Engineer: The target is a DUF6980 family protein from Bacteroidota: MDLKTFKKLYKRFNQFPLSKQEWEAPEYEKYQEALHDDNDCGDWYLKQKIKEAGIHYKRFCCLSMAYRLVEDKLRNIEGNVDRIMTYNKGHKTFGIPIHDGGASYIKIAYCPWCGKDLSGYPVPVARCASGSV

The starting binder is an antibody Fv: VH: EVQLQESGPSLVKPSQTLSLTCSVTGDKVSKNHWSWIRKFPGNKLEYMGYIKKKGDAYYHPSLKSRISITRDTSKNQYYLQLNSVTTEDTATYYCASLFKFVWGAGTTVTVSS VL: DIVLTQSPATLSVTPGDSVSLSCRASQSVFEFLHWYQQKSHESPRLLIKYAQQEASGIPSRFSGSGSGTDFTLSINSVETEDFGMYFCQQFFLKKFTFGGGTKLEIK

Modelled complex:
Amino acid sequence: MDLKTFKKLYKRFNQFPLSKQEWEAPEYEKYQEALHDDNDCGDWYLKQKIKEAGIHYKRFCCLSMAYRLVEDKLRNIEGNVDRIMTYNKGHKTFGIPIHDGGASYIKIAYCPWCGKDLSGYPVPVARCASGSV
Amino acid sequence: EVQLQESGPSLVKPSQTLSLTCSVTGDKVSKNHWSWIRKFPGNKLEYMGYIKKKGDAYYHPSLKSRISITRDTSKNQYYLQLNSVTTEDTATYYCASLFKFVWGAGTTVTVSS
Amino acid sequence: DIVLTQSPATLSVTPGDSVSLSCRASQSVFEFLHWYQQKSHESPRLLIKYAQQEASGIPSRFSGSGSGTDFTLSINSVETEDFGMYFCQQFFLKKFTFGGGTKLEIK
């Protein structure tokens, strides 16, 4: 499925709840196939979800880093979900949280996914409420 | 109506290759994505991999060195090959459609000397 | 990799009780979570796809809810035929995992 078509189907199906007519539409199955199995469609979907959370994904070193730093904003559920990546704005450092009930973390110098040198790397900042990312 | 049926040996010796066939009716194997899933003793399910409608396959990383999923569009079948089996590969094996959520009945394979 | 944690591992109930089964994902899978029932000697049966869409031919007492990381399968007024294993499964961006299952058994 080309990306232009996928984006149109996203606008159609990224609304909840969907009617039973929309759940049963042949286009829904094709949309789900493309989302999960087409690299361009899947990557665009994740970028779009990050963008809807108020985060500019292009300022991150890679999509994996962007997703891990903003996954709290993508979760709309009370819960004690352990993050695997954090960014400290005061020190401008990336780290792996130590889940000891505090804000402790192990500093990292390189992205675990793409290998980018993180020294001085700016983290995109949404001016939306609450998010430190 | 899509139906899937697994076939193959019920007993395989350690170090041999496990070979299973999934026969598809009610759909063309070339027009969908098809998967293999297994259930271990103790009710644990493991996703093994799938073959895409384009013919290329994706495998779970833990199995990647010894798994192969292929198809034959003229027979409307797809296949699992699992090399160098051990007793830990004893399981019920299912073929399934990836996006239609249809499963075969399953076939139990025991790996034993 | 994405881990699906189901709780409780075993749920003992009397027919007629209403119950909820939990599935929690280690990272967001959005709505791409599915629920299956598996009885002894049977293949898995799809109950709910995409978190909340009822599969064709399932009883209306089954419903799904949640998105992101926290998902629930609800059974309103359990019947004797409902006892068995329940699995959640996700497929998101080529990642496939199953939960460890919840056994629904008679009290």
């Amino acid at each position: 499925m080309d990306l232009k078509t996928f984006k149109k189907l996203y606008k159609r199906f990224n609304q909840f709840p969907l009617s039973k007519q929309e759940w049963e539409a042949p286009e829904y199955e094709k949309y789900q196939e493309a989302l999960h199995d087409d690299n361009d469609c899947g990557d665009w979907y994740l970028k779009q979800k990050i963008k809807e959370a108020g985060i500019h994904y292009k300022r991150f070193c890679c999509l994996s880093m962007a997703y891990r730093l903003v996954e709290d904003k993508l979760r709309n559920i009370e819960g004690n979900v352990d993050r695997i990546m954090t960014y400290n704005k005061g020190h401008k450092t990336f780290g792996i949280p130590i889940h000891d009930g505090g804000a402790s973390y192990i500093k990292i110098a390189y992205c675990p996914w793409c290998g980018k040198d993180l020294s001085g790397y700016p983290v995109p900042v949404a001016r939306c409420a609450s998010g430190s990312v | 109506e899509v139906q899937l049926q697994e076939s193959g040996p019920s007993l395989v010796k350690p170090s041999q290759t496990l070979s299973l066939t999934c026969s598809v009716t009610g759909d063309k194997v070339s027009k969908n994505h098809w998967s293999w899933i297994r259930k271990f003793p103790g009710n644990k399910l493991e996703y093994m991999g799938y073959i895409k409608k384009k013919g290329d396959a994706y495998y779970h990383p833990s199995l990647k060195s010894r798994i192969s999923i292929t198809r034959d569009t003229s027979k409307n079948q797809y296949y699992l090959q699992l090399n160098s089996v051990t007793t830990e590969d004893t399981a019920t094996y299912y073929c399934a459609s990836l996006f239609k959520f249809v499963w075969g009945a399953g076939t139990t394979v025991t790996v034993s000397s | 990799d994405i881990v699906l944690t189901q709780s409780p591992a075993t749920l003992s109930v009397t027919p007629g009780d209403s119950v909820s089964l939990s599935c929690r994902a280690s990272q967001s899978v959005f709505e791409f979570l599915h629920w299956y029932q598996q009885k002894s000697h049977e293949s898995p049966r799809l109950l709910i796809k995409y978190a909340q869409q009822e599969a064709s031919g399932i009883p209306s007492r089954f419903s799904g809810s949640g998105s992101g990381t926290d998902f629930t399968l609800s059974i309103n007024s359990v019947e004797t035929e409902d006892f068995g294993m329940y699995f959640c499964q996700q497929f998101f961006l080529k990642k496939f995992t199953f939960g460890g299952g919840t056994k629904l058994e008679i009290k």

How does it sit?

Analyst: Its light chain lies across mostly helical target surface, including W23, Y28, L35, H36 and Y45. Its heavy chain sets lysines against target E29, E33 and D37. Numbering is sequential along each chain, and residues without a heavy or light label are the target's. Every structure and outcome here is a model's prediction, untested by experiment.

Engineer: I'm worried light F30→Y with light Y50→M might wreck binding. Should I be?

Analyst: Yes, binding is predicted to worsen. Light Y30 keeps Y45 and K49 but loses L46, while light M50 trades Q32 for F16. Light F91's backbone hydrogen bond to H36 also goes. Either mutation could be responsible.

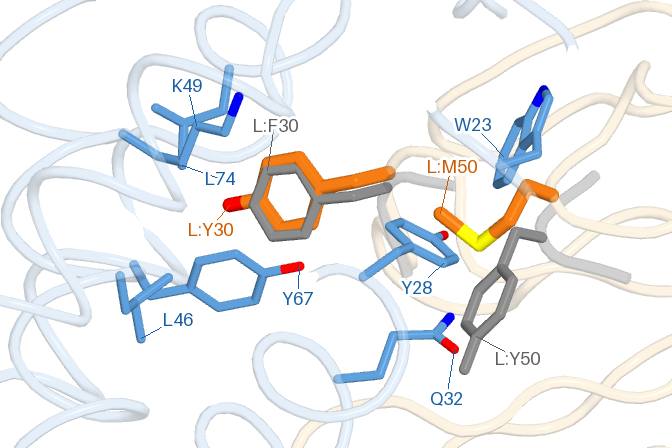
Light F30→Y and Y50→M near target Y28, Q32, L46 and K49, with old side chains gray, new ones orange and target residues blue. In every panel, a dashed line is a polar contact in that particular model; the discussion ignores those that don't recur across predictions.

Engineer: Rate light F32→P with light L93→P.

Analyst: Very harmful, most likely, with no reliable placement on the target. Light F32 rests against Q32, L35, H36 and Y45, and light L93 against G42. Prolines restrict the backbone and may distort both loops.

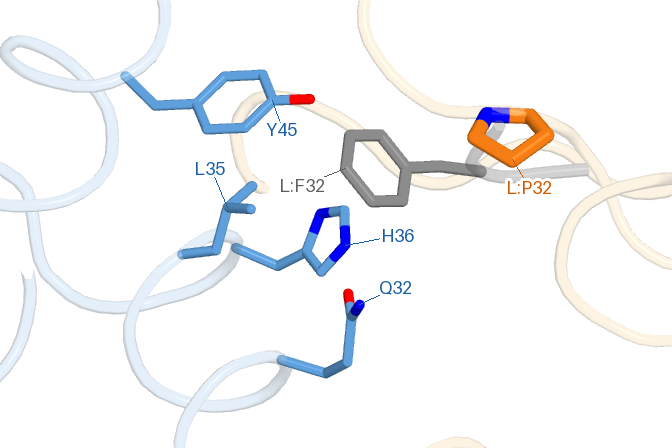
Light F32→P, laid onto the earlier pose, near target L35, H36 and Y45.

Engineer: Does light Y50→F with light F92→G enhance affinity over the running best?

Analyst: No, predicted affinity falls. Light F50 swaps Q32 for F16. Light G92 makes a backbone hydrogen bond to H36, but the ring that covered L35 and Y45 is gone, plausibly costing hydrophobic burial.

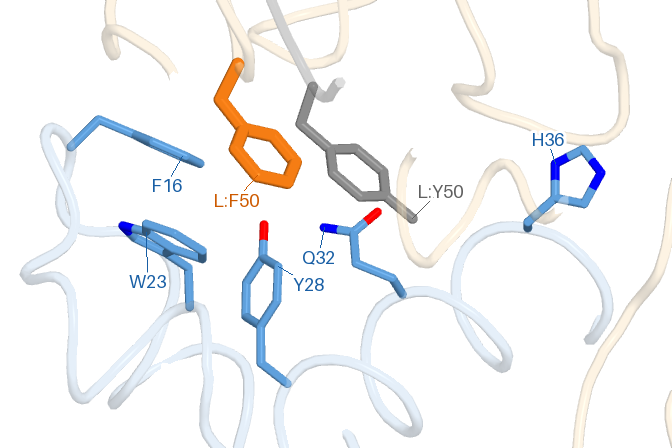
Light Y50→F near target F16, Y28 and Q32.

Engineer: Should I worry about light F92→V with light L93→P?

Analyst: Yes, predicted binding is far worse, and the pose is uncertain. Valine may not span L35 and Y45, and proline may bend the loop beside G42.

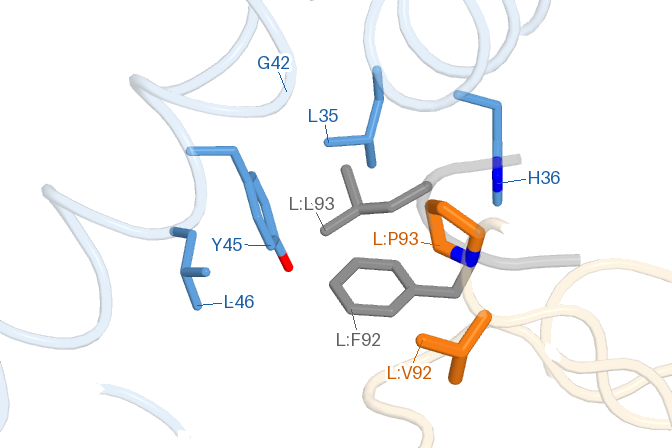
Light F92→V and L93→P near target L35, G42 and Y45.

Engineer: How would you rate light Y50→I alone?

Analyst: Neutral, most likely, so the start remains the running best. Isoleucine keeps Y28 and exchanges Q32 for F16, while light K49 reaches W23. An aromatic ring seems optional here.

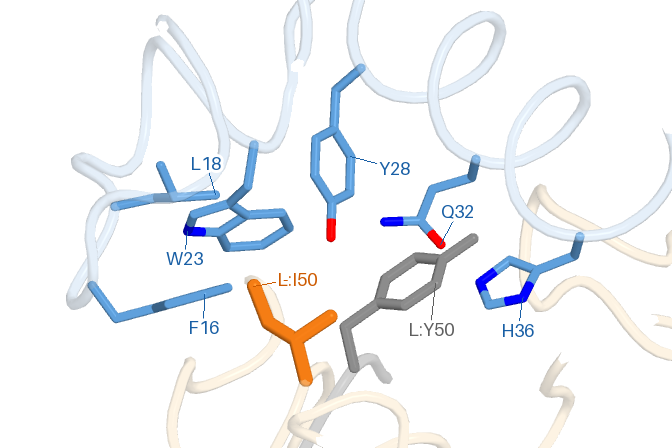
Light Y50→I near target F16, Y28 and Q32.

Engineer: Does heavy Y58→H with light L93→R improve affinity?

Analyst: Yes, predicted affinity rises, and both carry forward. Where leucine only touched G42, light R93 adds a salt bridge to D43 and hydrogen bonds with H36 and G42's backbone. Heavy position 58 has no lasting contact either way, so arginine is the likelier cause, though this step doesn't isolate it.

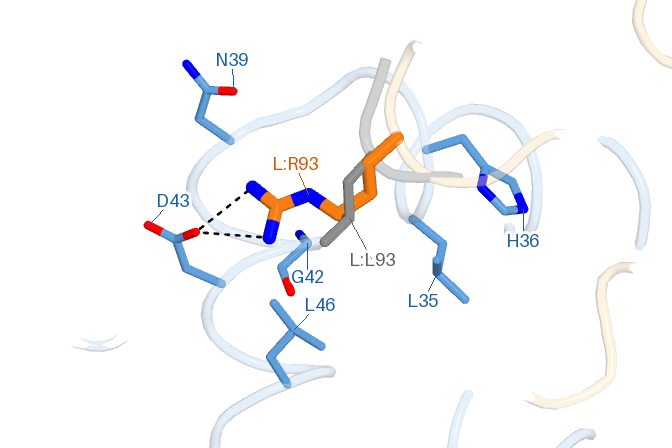
Light L93→R near target H36, G42 and D43.

Engineer: Could heavy F99→Y with heavy K100→L hurt binding?

Analyst: Yes, it's predicted to weaken. Heavy Y99 keeps E33 but leaves H36. Heavy L100 only grazes E29 and has no charge to replace lysine's salt bridge.

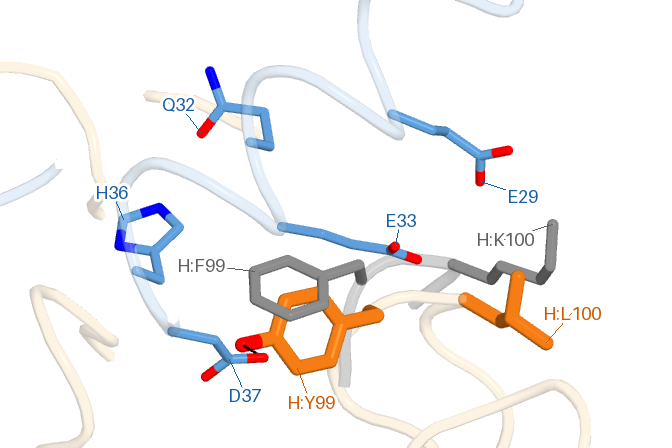
Heavy F99→Y and K100→L near target E29, E33 and H36.

Engineer: Rate heavy K52→H with heavy F99→K.

Analyst: Harmful, most likely. Heavy H52 gives up the D37 salt bridge. Heavy K99 merely brushes E33 and D37, where phenylalanine lay against E33 and H36. Nearby acids apparently don't guarantee a lysine a partner.

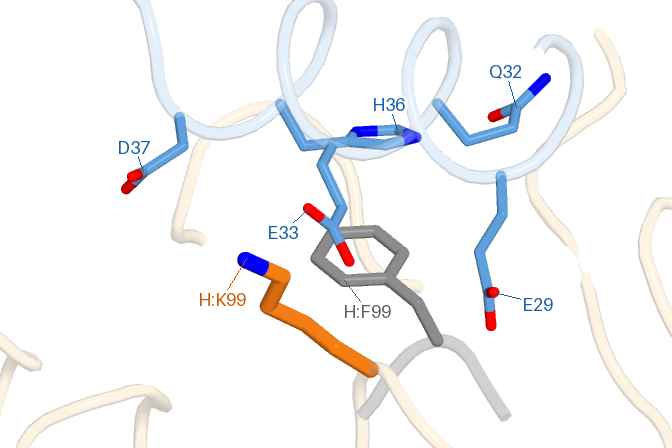
Heavy F99→K near target E33, H36 and D37.

Engineer: Does combining light E31→G, Y50→I and F92→I beat the running best?

Analyst: No, predicted affinity drops sharply, with no dependable pose. Light E31's contact with F16 and hydrogen bond to Y45 need its side chain, and light F92's ring covered L35 and Y45. Light I50 was tolerated alone, so suspicion falls on the other two.

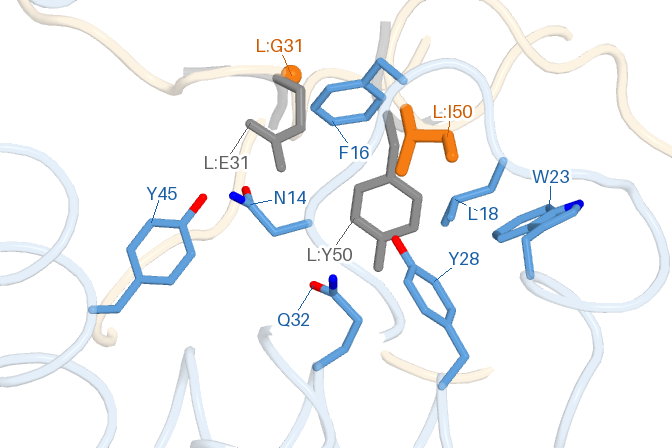
Light E31→G and Y50→I near target F16, Y28 and Y45.

Engineer: I'm worried about heavy K52→S. Should I be?

Analyst: No, it should enhance binding, and it joins the running best. Serine loses the salt bridge and hardly reaches D37, but heavy H33 and light K94 now settle against that aspartate. Perhaps lysine was crowding them.

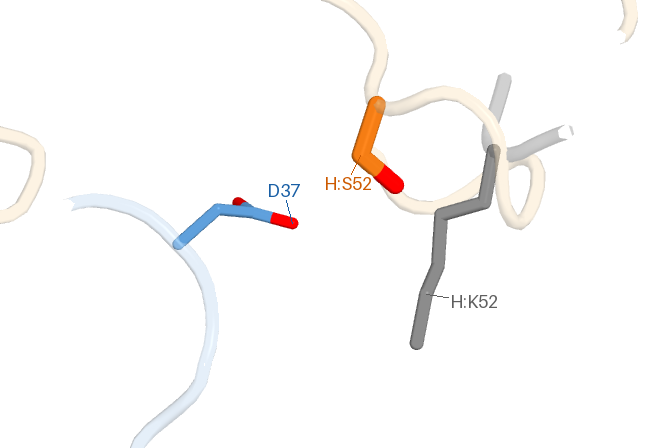
Heavy K52→S near target D37.

Engineer: What's your rating for light F32→L with light K94→S?

Analyst: Very harmful, most likely. Light L32 holds L35 and Y45 but loses H36. Light S94 makes backbone hydrogen bonds with H36, yet drops lysine's contact with D37 and hydrogen bond to N39. Either loss could matter.

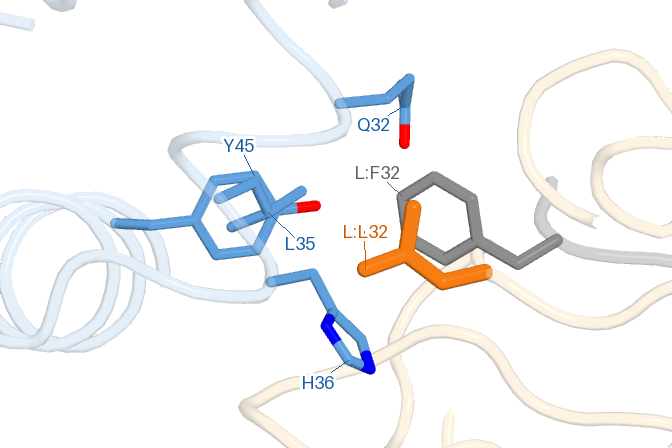
Light F32→L near target L35, H36 and Y45.

Engineer: Does heavy H33→Y raise affinity?

Analyst: No, predicted affinity is comparable, so histidine stays. Both rings sit against E33 and D37 and hydrogen-bond to D37, which may make them interchangeable.

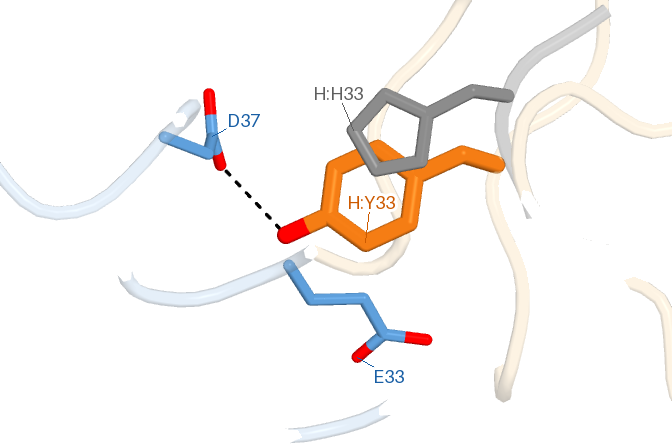
Heavy H33→Y near target E33 and D37.

Engineer: Might heavy H33→G with heavy S52→T damage binding?

Analyst: Yes, the prediction worsens. Heavy G33 loses E33 and D37, while heavy T52, like serine, scarcely meets D37. Heavy Y50 and light K94 also release that aspartate. The missing ring is the likelier cause.

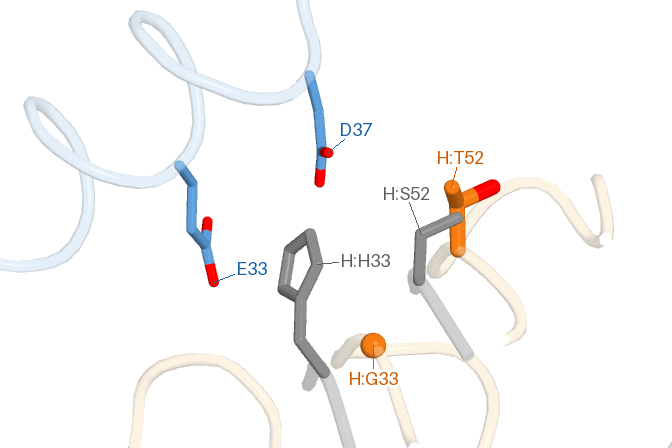
Heavy H33→G and S52→T near target E33 and D37.

Engineer: Rate light F32→H, Q52→Y and Q53→M together.

Analyst: Beneficial, most likely, and all three carry forward. Light H32 stays against L35 and H36 and adds hydrogen bonds to H36 and Y45. Light Y52 keeps F16 and P17, gains W23 and hydrogen-bonds to L18's backbone. Light M53 keeps W23 and Y28, trading a hydrogen bond for contact with L18. That largely nonpolar patch plausibly suits the less polar side chains, but the credit can't be divided.

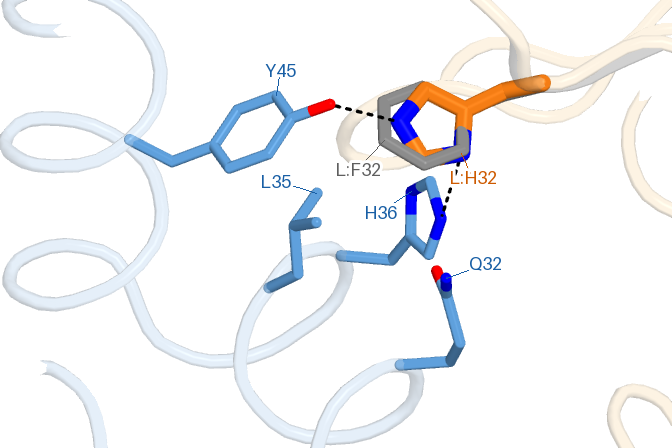
Light F32→H, with the old binder laid onto the new pose, near target L35, H36 and Y45.

Engineer: Does light H32→N with light R93→F bind more tightly?

Analyst: No, far less tightly in the prediction. Light N32 retains H36 but loses L35 and Y45. Light F93 touches L46, abandoning H36, G42 and the D43 salt bridge. Both losses may contribute.

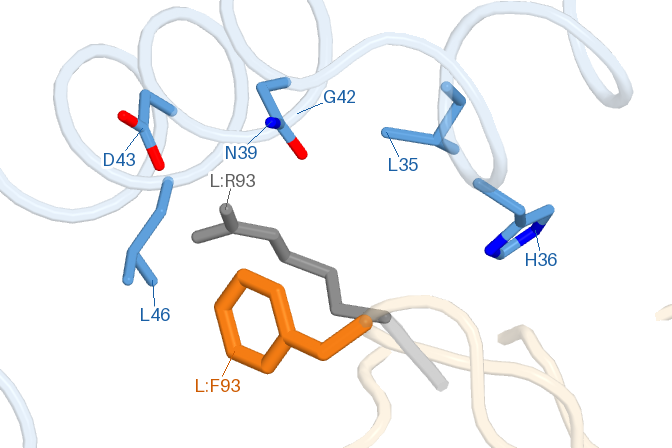
Light R93→F near target G42, D43 and L46.

Engineer: Should light Q27→K, Y50→H and R93→M worry me?

Analyst: Yes, binding is expected to weaken. Light K27 replaces a hydrogen bond to R68 with likely charge repulsion. Light H50 preserves the Y28 and Q32 contacts. Light M93 keeps H36 and G42 but loses D43. The two charge changes are the natural suspects.

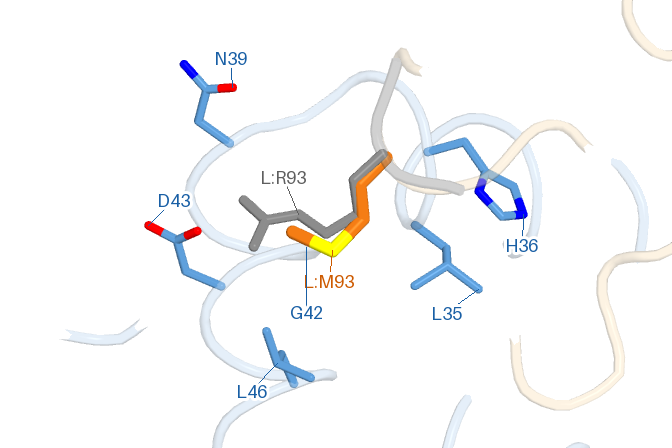
Light R93→M near target H36, G42 and D43.

Engineer: Which design is best overall?

Analyst: The one with heavy K52→S and Y58→H plus light F32→H, Q52→Y, Q53→M and L93→R: VH: EVQLQESGPSLVKPSQTLSLTCSVTGDKVSKNHWSWIRKFPGNKLEYMGYISKKGDAHYHPSLKSRISITRDTSKNQYYLQLNSVTTEDTATYYCASLFKFVWGAGTTVTVSS VL: DIVLTQSPATLSVTPGDSVSLSCRASQSVFEHLHWYQQKSHESPRLLIKYAYMEASGIPSRFSGSGSGTDFTLSINSVETEDFGMYFCQQFFRKKFTFGGGTKLEIK

It's predicted to bind far better than the start, with moderate confidence in the interface.

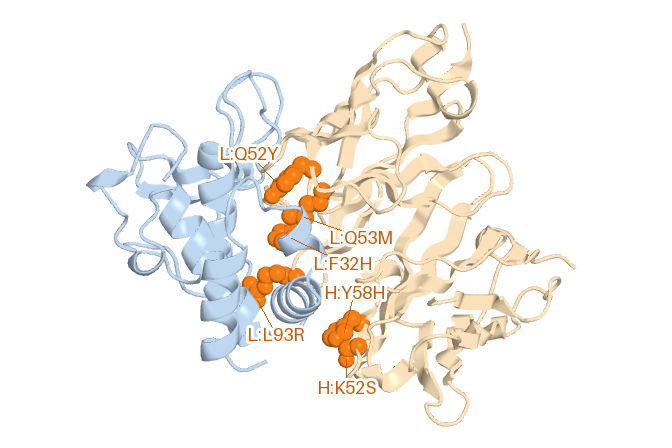
The final complex, target pale blue and binder pale orange, with changed side chains as orange spheres.

Engineer: What does this target want from a binder?

Analyst: The predictions favor rings around L35, H36 and Y45: histidine at light 32 and phenylalanine at light 92. They favor tyrosine at light 52 and methionine at light 53 over the W23 patch, while light 50 tolerates isoleucine.

Along the acidic surface, they favor light R93 for D43, heavy K100 for E29, light K94 by D37 and N39, and heavy F99 against E33 and H36. D37 seems best served by a hydrogen-bonding ring at heavy 33 with a small serine at heavy 52.

They argue against prolines at light 32 and 93, smaller side chains at light 92, glycine at heavy 33 or light 31, and added positive charge beside R68. Most of these preferences come from combined mutations, so each remains an inference.